The target is a DUF3617 family protein from a Methylobacteriaceae bacterium.

Target sequence: MNSKLIAVAVIGAAAFTTSLPARADGSFEIVNTNEKATIIKMWTAAYGQPKDPWKEIEIKQPIRPRTTSRFDHSGNICNEDIKVRFDDGYEHTFENVNVCDGPPLFIN

Starting minibinder sequence: SAADLSEEERLAKFDEQRDILLKNTPHGSIPLDKEMISDPKLIEAYIELLRIHYAAKGKSEAEFKAAEAKVRAMQ

All structures and all shifts in binding described here are computational predictions, and none has been checked by experiment.

The first trial makes the change I43F in the binder's third helix, and predicted affinity rises. Neither the old isoleucine nor the new phenylalanine keeps steady contact with the target. Elsewhere, binder Lys70 loses a hydrogen bond to the backbone of target Asp101. The contacts do not explain the gain, although a larger ring could alter packing within the binder. This design becomes the incumbent, the best so far and the base for further changes.

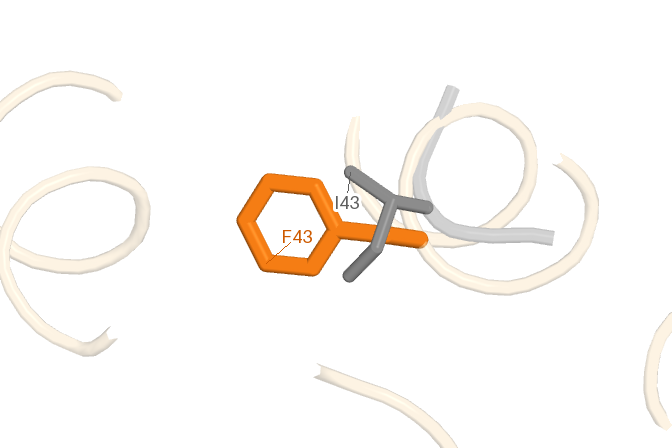
Close-up of I43F, with no target residue near enough to draw; in the close-ups, old side chains are gray, new ones orange and target residues blue. Each close-up shows one of several predicted models, with close polar atoms joined by dashes; some don't hold up in repeat predictions, and the text doesn't count them.

The next trial pairs D15L in the first helix with L49I in the third, and predicted affinity is lower. Binder Asp15 forms a salt bridge with target Arg66 while lying near the like-charged Glu35. Leucine removes that repulsion and packs against Glu35, but it gives up the salt bridge. Ile49 still touches target Phe106, although binder Ile30 loses its backbone hydrogen bond to that residue. The missing salt bridge is a plausible cost, but either change could be responsible. Neither is kept.

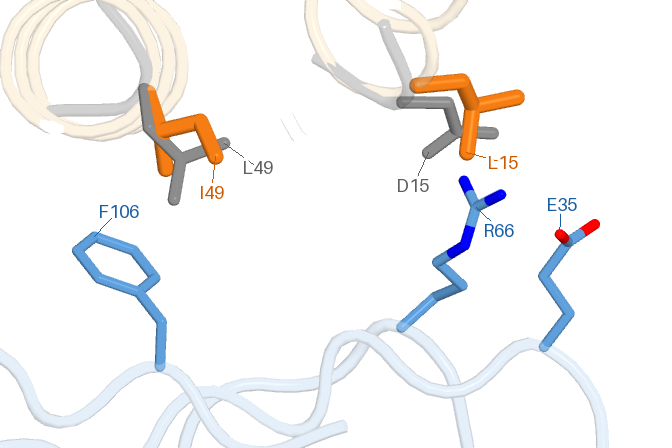
D15L and L49I, shown with target Glu35, Arg66 and Phe106.

With R18Y and L49F, predicted affinity falls sharply. In the incumbent, Arg18 on the binder's first helix forms a salt bridge with target Glu35 and hydrogen bonds to Asn108 and the backbone of Thr33. Tyrosine cannot supply that charge, and phenylalanine at position 49 needs more room beside target Phe106 than leucine does. The variant has no reliably modelled placement on the target, so these remain chemical guesses. The incumbent stands.

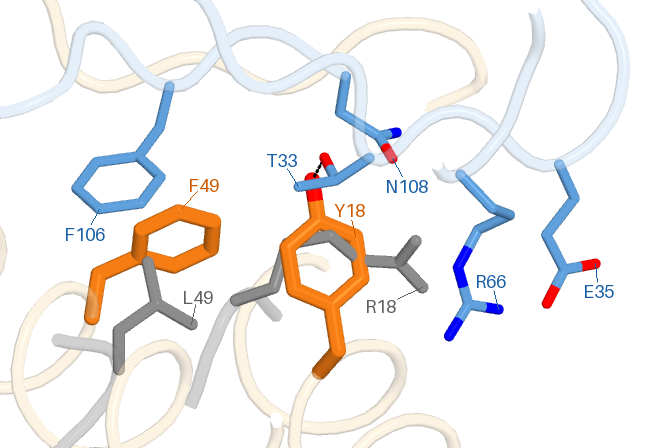
R18Y and L49F, with target Thr33, Glu35, Arg66, Phe106 and Asn108.

The combination of L32D and L49V is strongly disfavored by the calculation. Leu32, in a binder loop, rests against target Pro103, whereas aspartate makes no lasting contact. A small charged group is a poor partner for proline's nonpolar ring. The shorter Val49 still reaches target Phe106, but the binder loop loosens, with Gly28 losing its backbone hydrogen bond to target Asn108 and Ser29 leaving target His92. Both changes may contribute, and both are dropped.

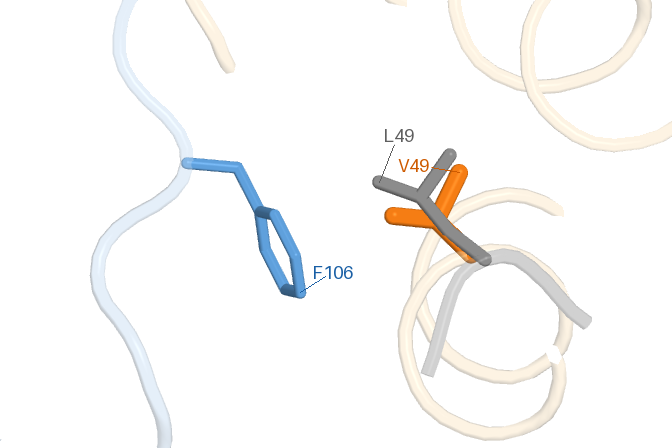
L49V beside target Phe106.

Predicted affinity increases when L11R and Q17M are made together in the first helix. Binder Leu11 packs against target Arg66, and Arg11 keeps that packing despite bringing two positive charges close together. Arginines can stack through their flat guanidinium groups, which might make this tolerable. Position 17 has no steady target contact as either glutamine or methionine, and binder Pro26 and His27 lose hydrogen bonds to the target. The contacts offer no clear reason for the improvement, and neither change can be credited alone. Both join the incumbent.

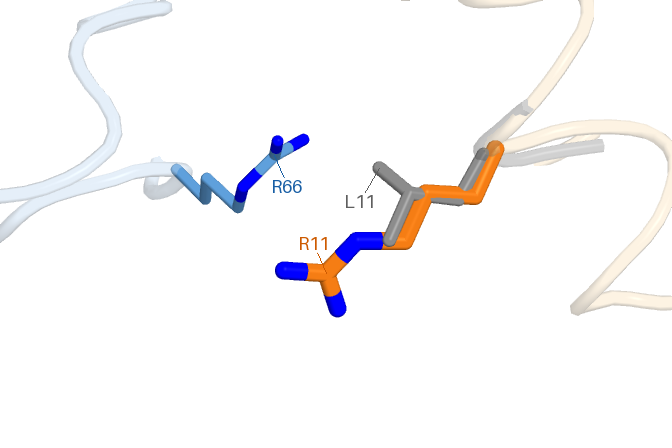
L11R next to target Arg66.

Next come L22V in the first helix and L50M in the third, and predicted affinity is higher. Binder Val22 packs against target Asn108 as leucine did. Met50 likewise keeps the old contacts with target Pro104 and Phe106, while nearby binder His53 gains packing against Pro104. Methionine is nonpolar but more flexible than leucine, so it may settle more easily against these rings. Both changes are carried forward.

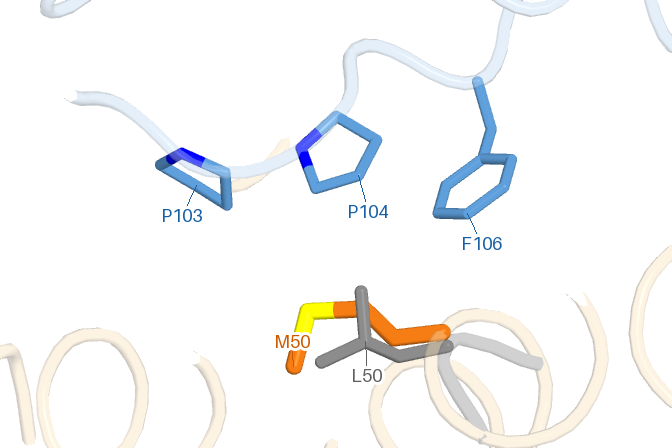
L50M with target Pro103, Pro104 and Phe106.

R18F together with V22I brings a steep decrease in predicted affinity. Binder Phe18 packs against target Thr33 and Arg66, but it cannot reproduce arginine's salt bridge to Glu35 or hydrogen bond to the Thr33 backbone. Ile22 touches target Thr33 and Asn108. The binder shifts on the target, and its Arg11 and Phe14 lose their packing, even as its His27 gains contacts. Both aromatic replacements for Arg18 have now fared badly, which suggests that its polar interactions matter, though neither was tested alone. The incumbent is retained.

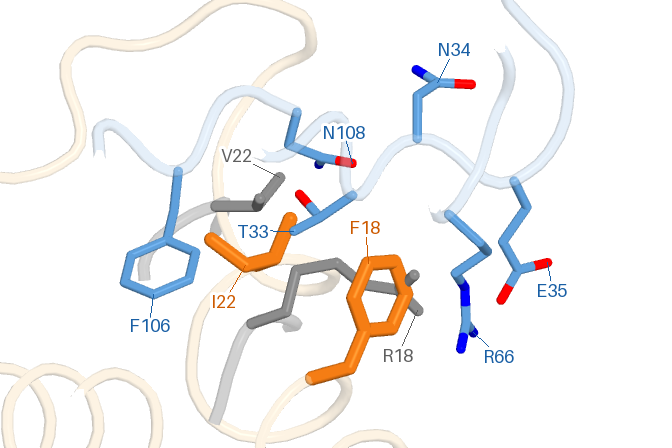
R18F and V22I among target Thr33, Asn34, Glu35, Arg66, Phe106 and Asn108.

The single change V22L leaves predicted affinity essentially unchanged. Valine and leucine both pack against target Asn108, so binder position 22 seems to accept either size. Because this change undoes half of the earlier L22V and L50M pair at no evident cost, it points to Met50 as the likely source of that gain. The incumbent keeps Val22.

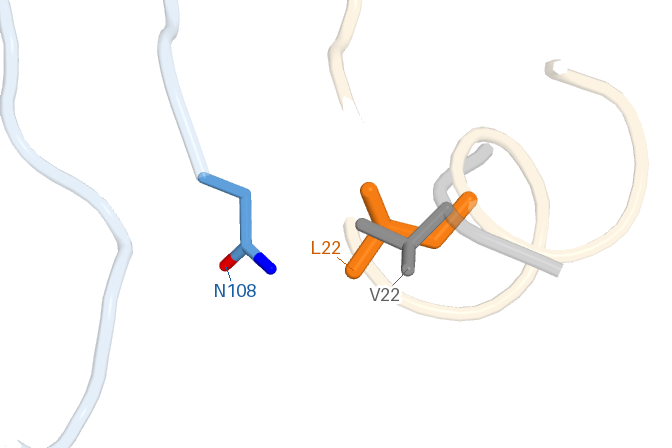
V22L beside target Asn108.

For Y46S, in the third helix, predicted affinity is much lower. Binder Tyr46 packs its ring against target Phe106 and makes a hydrogen bond to the backbone of Pro104. Serine also carries a hydroxyl, but on a far shorter side chain, and it makes no steady contact with the target. A few new contacts elsewhere do not compensate. Since this is the only change, the loss can be traced to removing the tyrosine, probably because its reach and aromatic surface both count. Tyr46 stays.

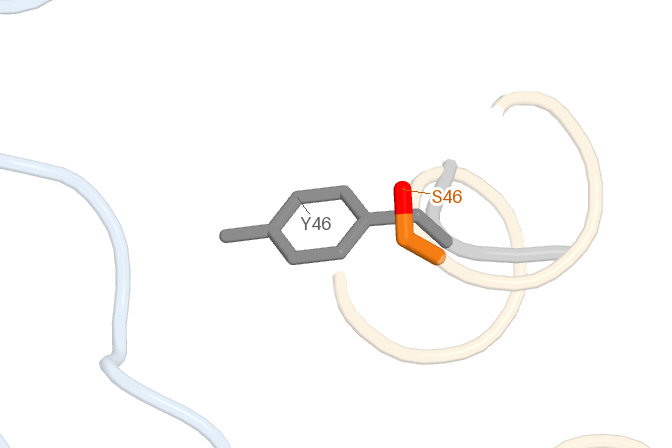
Y46S, with the old binder laid onto the new pose and no target residue near enough to draw.

The calculation heavily disfavors R11L combined with F14Y, both in the first helix. Binder residue 11 leaves target Arg66 and packs against target Leu5 instead. Binder Phe14 lies against target Thr33 and Phe106, whereas Tyr14 keeps only the Thr33 contact. The added hydroxyl may be hard to accommodate at this largely nonpolar spot. Leucine at position 11 was present in the starting design, which casts some suspicion on F14Y, but the two effects are not separated. Neither change is adopted.

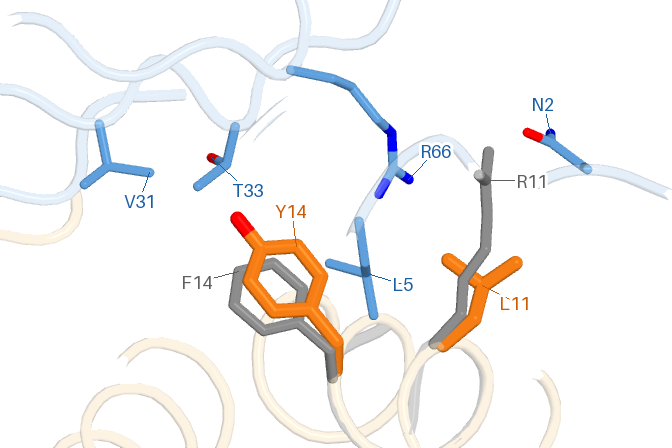
F14Y and R11L, with the old binder laid onto the new pose and target Asn2, Leu5, Val31, Thr33 and Arg66 drawn.

Predicted affinity drops a long way with L49H in the third helix and V71Y in the fourth. In the incumbent, binder Leu49 meets target Phe106 and binder Val71 meets target Pro103, each a nonpolar side chain against a ring. Histidine adds polarity at one site and tyrosine adds bulk at the other. The complex cannot be modelled with confidence, leaving it unclear which does the harm. The incumbent carries on.

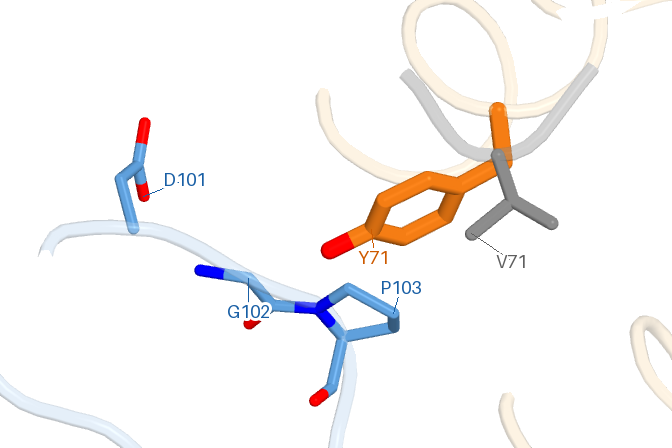
V71Y near target Asp101, Gly102 and Pro103.

Another trial combines H27F, in a binder loop, with L49H, and predicted affinity decreases greatly. By now binder His27 only grazes target His92, so it appears to have little direct contact to lose. Again there is no trustworthy arrangement of the complex to inspect. The shared change in this trial and the previous one is L49H, which suggests that a polar ring suits the spot beside target Phe106 poorly, without clearing either partner change. Both changes are discarded.

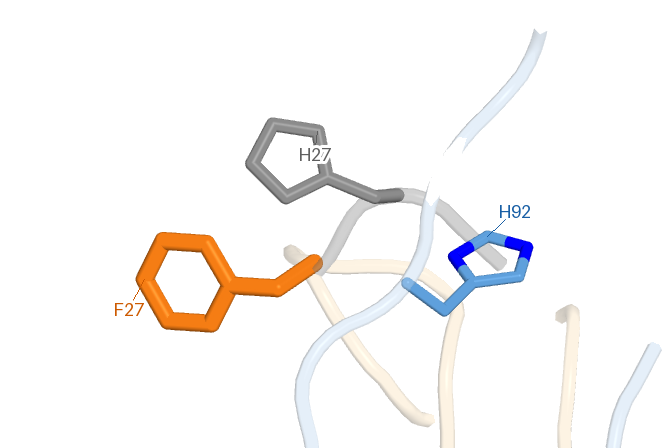
H27F with target His92, the variant laid onto the earlier design's pose.

When D15E accompanies L49I, predicted affinity is far lower. Glutamate preserves the charge of binder Asp15 but is longer by a methylene group. It loses the salt bridge to target Arg66 while staying near the negative Glu35, so it seems to keep the repulsion without the reward. Ile49 again packs against target Phe106. Both replacements for Asp15 break the salt bridge, but both come with L49I, whose branching near the backbone is less suited to a helix and could share the blame. The incumbent is unchanged.

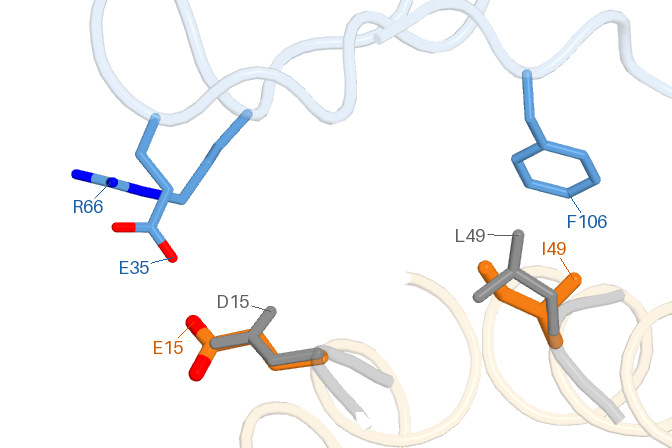
D15E and L49I, shown with target Glu35, Arg66 and Phe106.

Making R11D in the first helix and A55I in the third causes predicted affinity to fall. Charge alone would recommend an aspartate near target Arg66, yet binder Asp11 hardly reaches it and forms no salt bridge, whereas Arg11 packs against it. Length may therefore matter more than charge here. Binder position 55 makes no steady target contact before or after, though it could act through the fold. New hydrogen bonds from binder Pro26 and His27 do not offset the loss, and the pair is set aside.

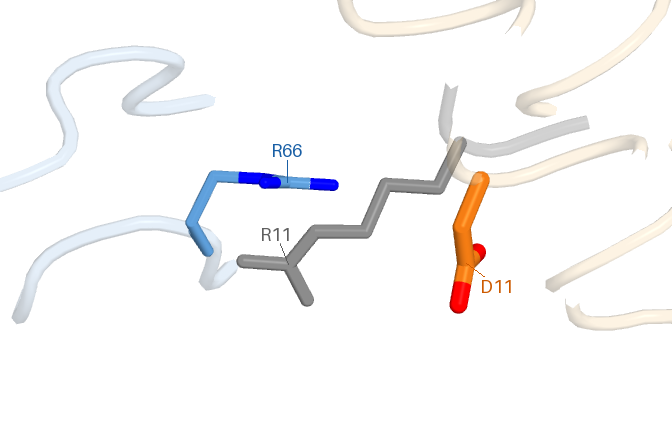
R11D next to target Arg66.

H53F, alone in the third helix, is disfavored by a wide margin in the calculation. Binder His53 packs among target Val31, Thr68, Pro104 and Phe106 and forms a hydrogen bond with Glu29. Phenylalanine keeps those neighbors but presents a nonpolar ring to the Glu29 carboxylate, with no way to form that bond. The binder also shifts, and its Ser29 loses contact with target Phe94. The site appears to need a ring that can hydrogen bond as well as pack, and His53 remains.

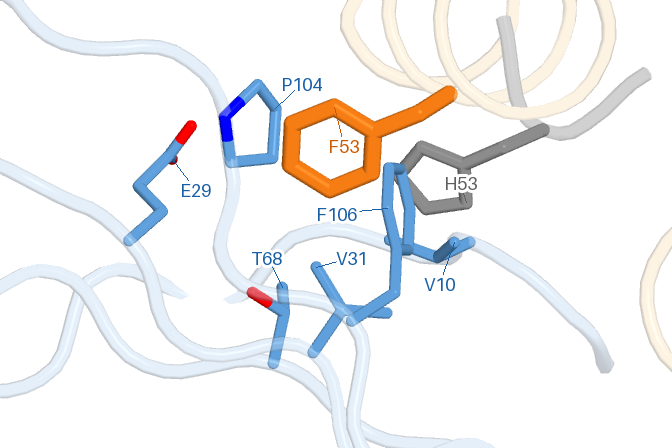
H53F among target Val10, Glu29, Val31, Thr68, Pro104 and Phe106.

With L49S and H53T, predicted affinity falls steeply. These changes shrink side chains a turn apart on the binder's third helix, both of which normally touch target Phe106. Serine offers little nonpolar surface, and threonine is probably too short to replace histidine's hydrogen bond to target Glu29. No dependable model of the bound variant emerges, so the explanation is tentative. Neither change is kept.

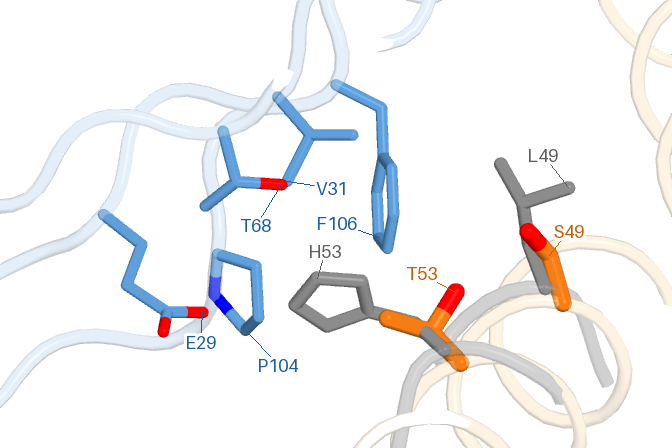
H53T and L49S with target Glu29, Val31, Thr68, Pro104 and Phe106, the variant laid onto the earlier design's pose.

The best design overall carries L11R, Q17M, L22V, I43F and L50M. Its predicted affinity is much higher than that of the starting design, and its interface is modelled with confidence.

Final sequence: SAADLSEEERRAKFDEMRDILVKNTPHGSIPLDKEMISDPKLFEAYIELMRIHYAAKGKSEAEFKAAEAKVRAMQ

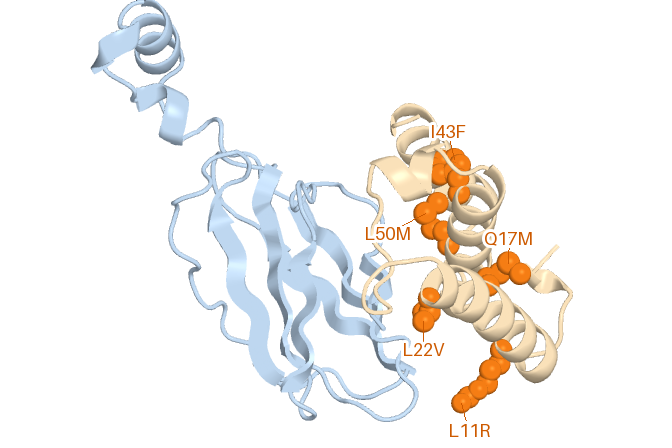
The whole final complex, with the target pale blue, the binder pale orange and side chains that differ from the start as orange spheres.

The predictions favor a binder that covers target Phe106 and the neighboring Pro103 and Pro104 with well-fitted, largely nonpolar side chains. Binder Phe14, Ile30, Tyr46, Leu49, Met50 and His53 surround Phe106, while Leu32 and Val71 meet Pro103. The clearest evidence is for a long aromatic side chain with a hydroxyl at position 46 and a hydrogen-bonding ring at position 53, facing target Glu29. Flexible methionine appears preferable at position 50, and position 22 accepts valine or leucine.

Around this patch, the modelled interface pairs binder Asp15 with target Arg66, Arg18 with Glu35, Lys57 with Glu29 and Lys70 with Asp101. A long side chain at binder position 11 packs against target Arg66. Binder Phe43 is also favored, despite making no steady contact.

The calculations argue against shrinking binder Tyr46 or removing the polarity of His53. With less certainty, because the changes came in pairs, they also argue for keeping Leu49 and against aromatic replacements for Arg18, a longer or uncharged residue at position 15, a hydroxyl on Phe14 and a charge at position 32.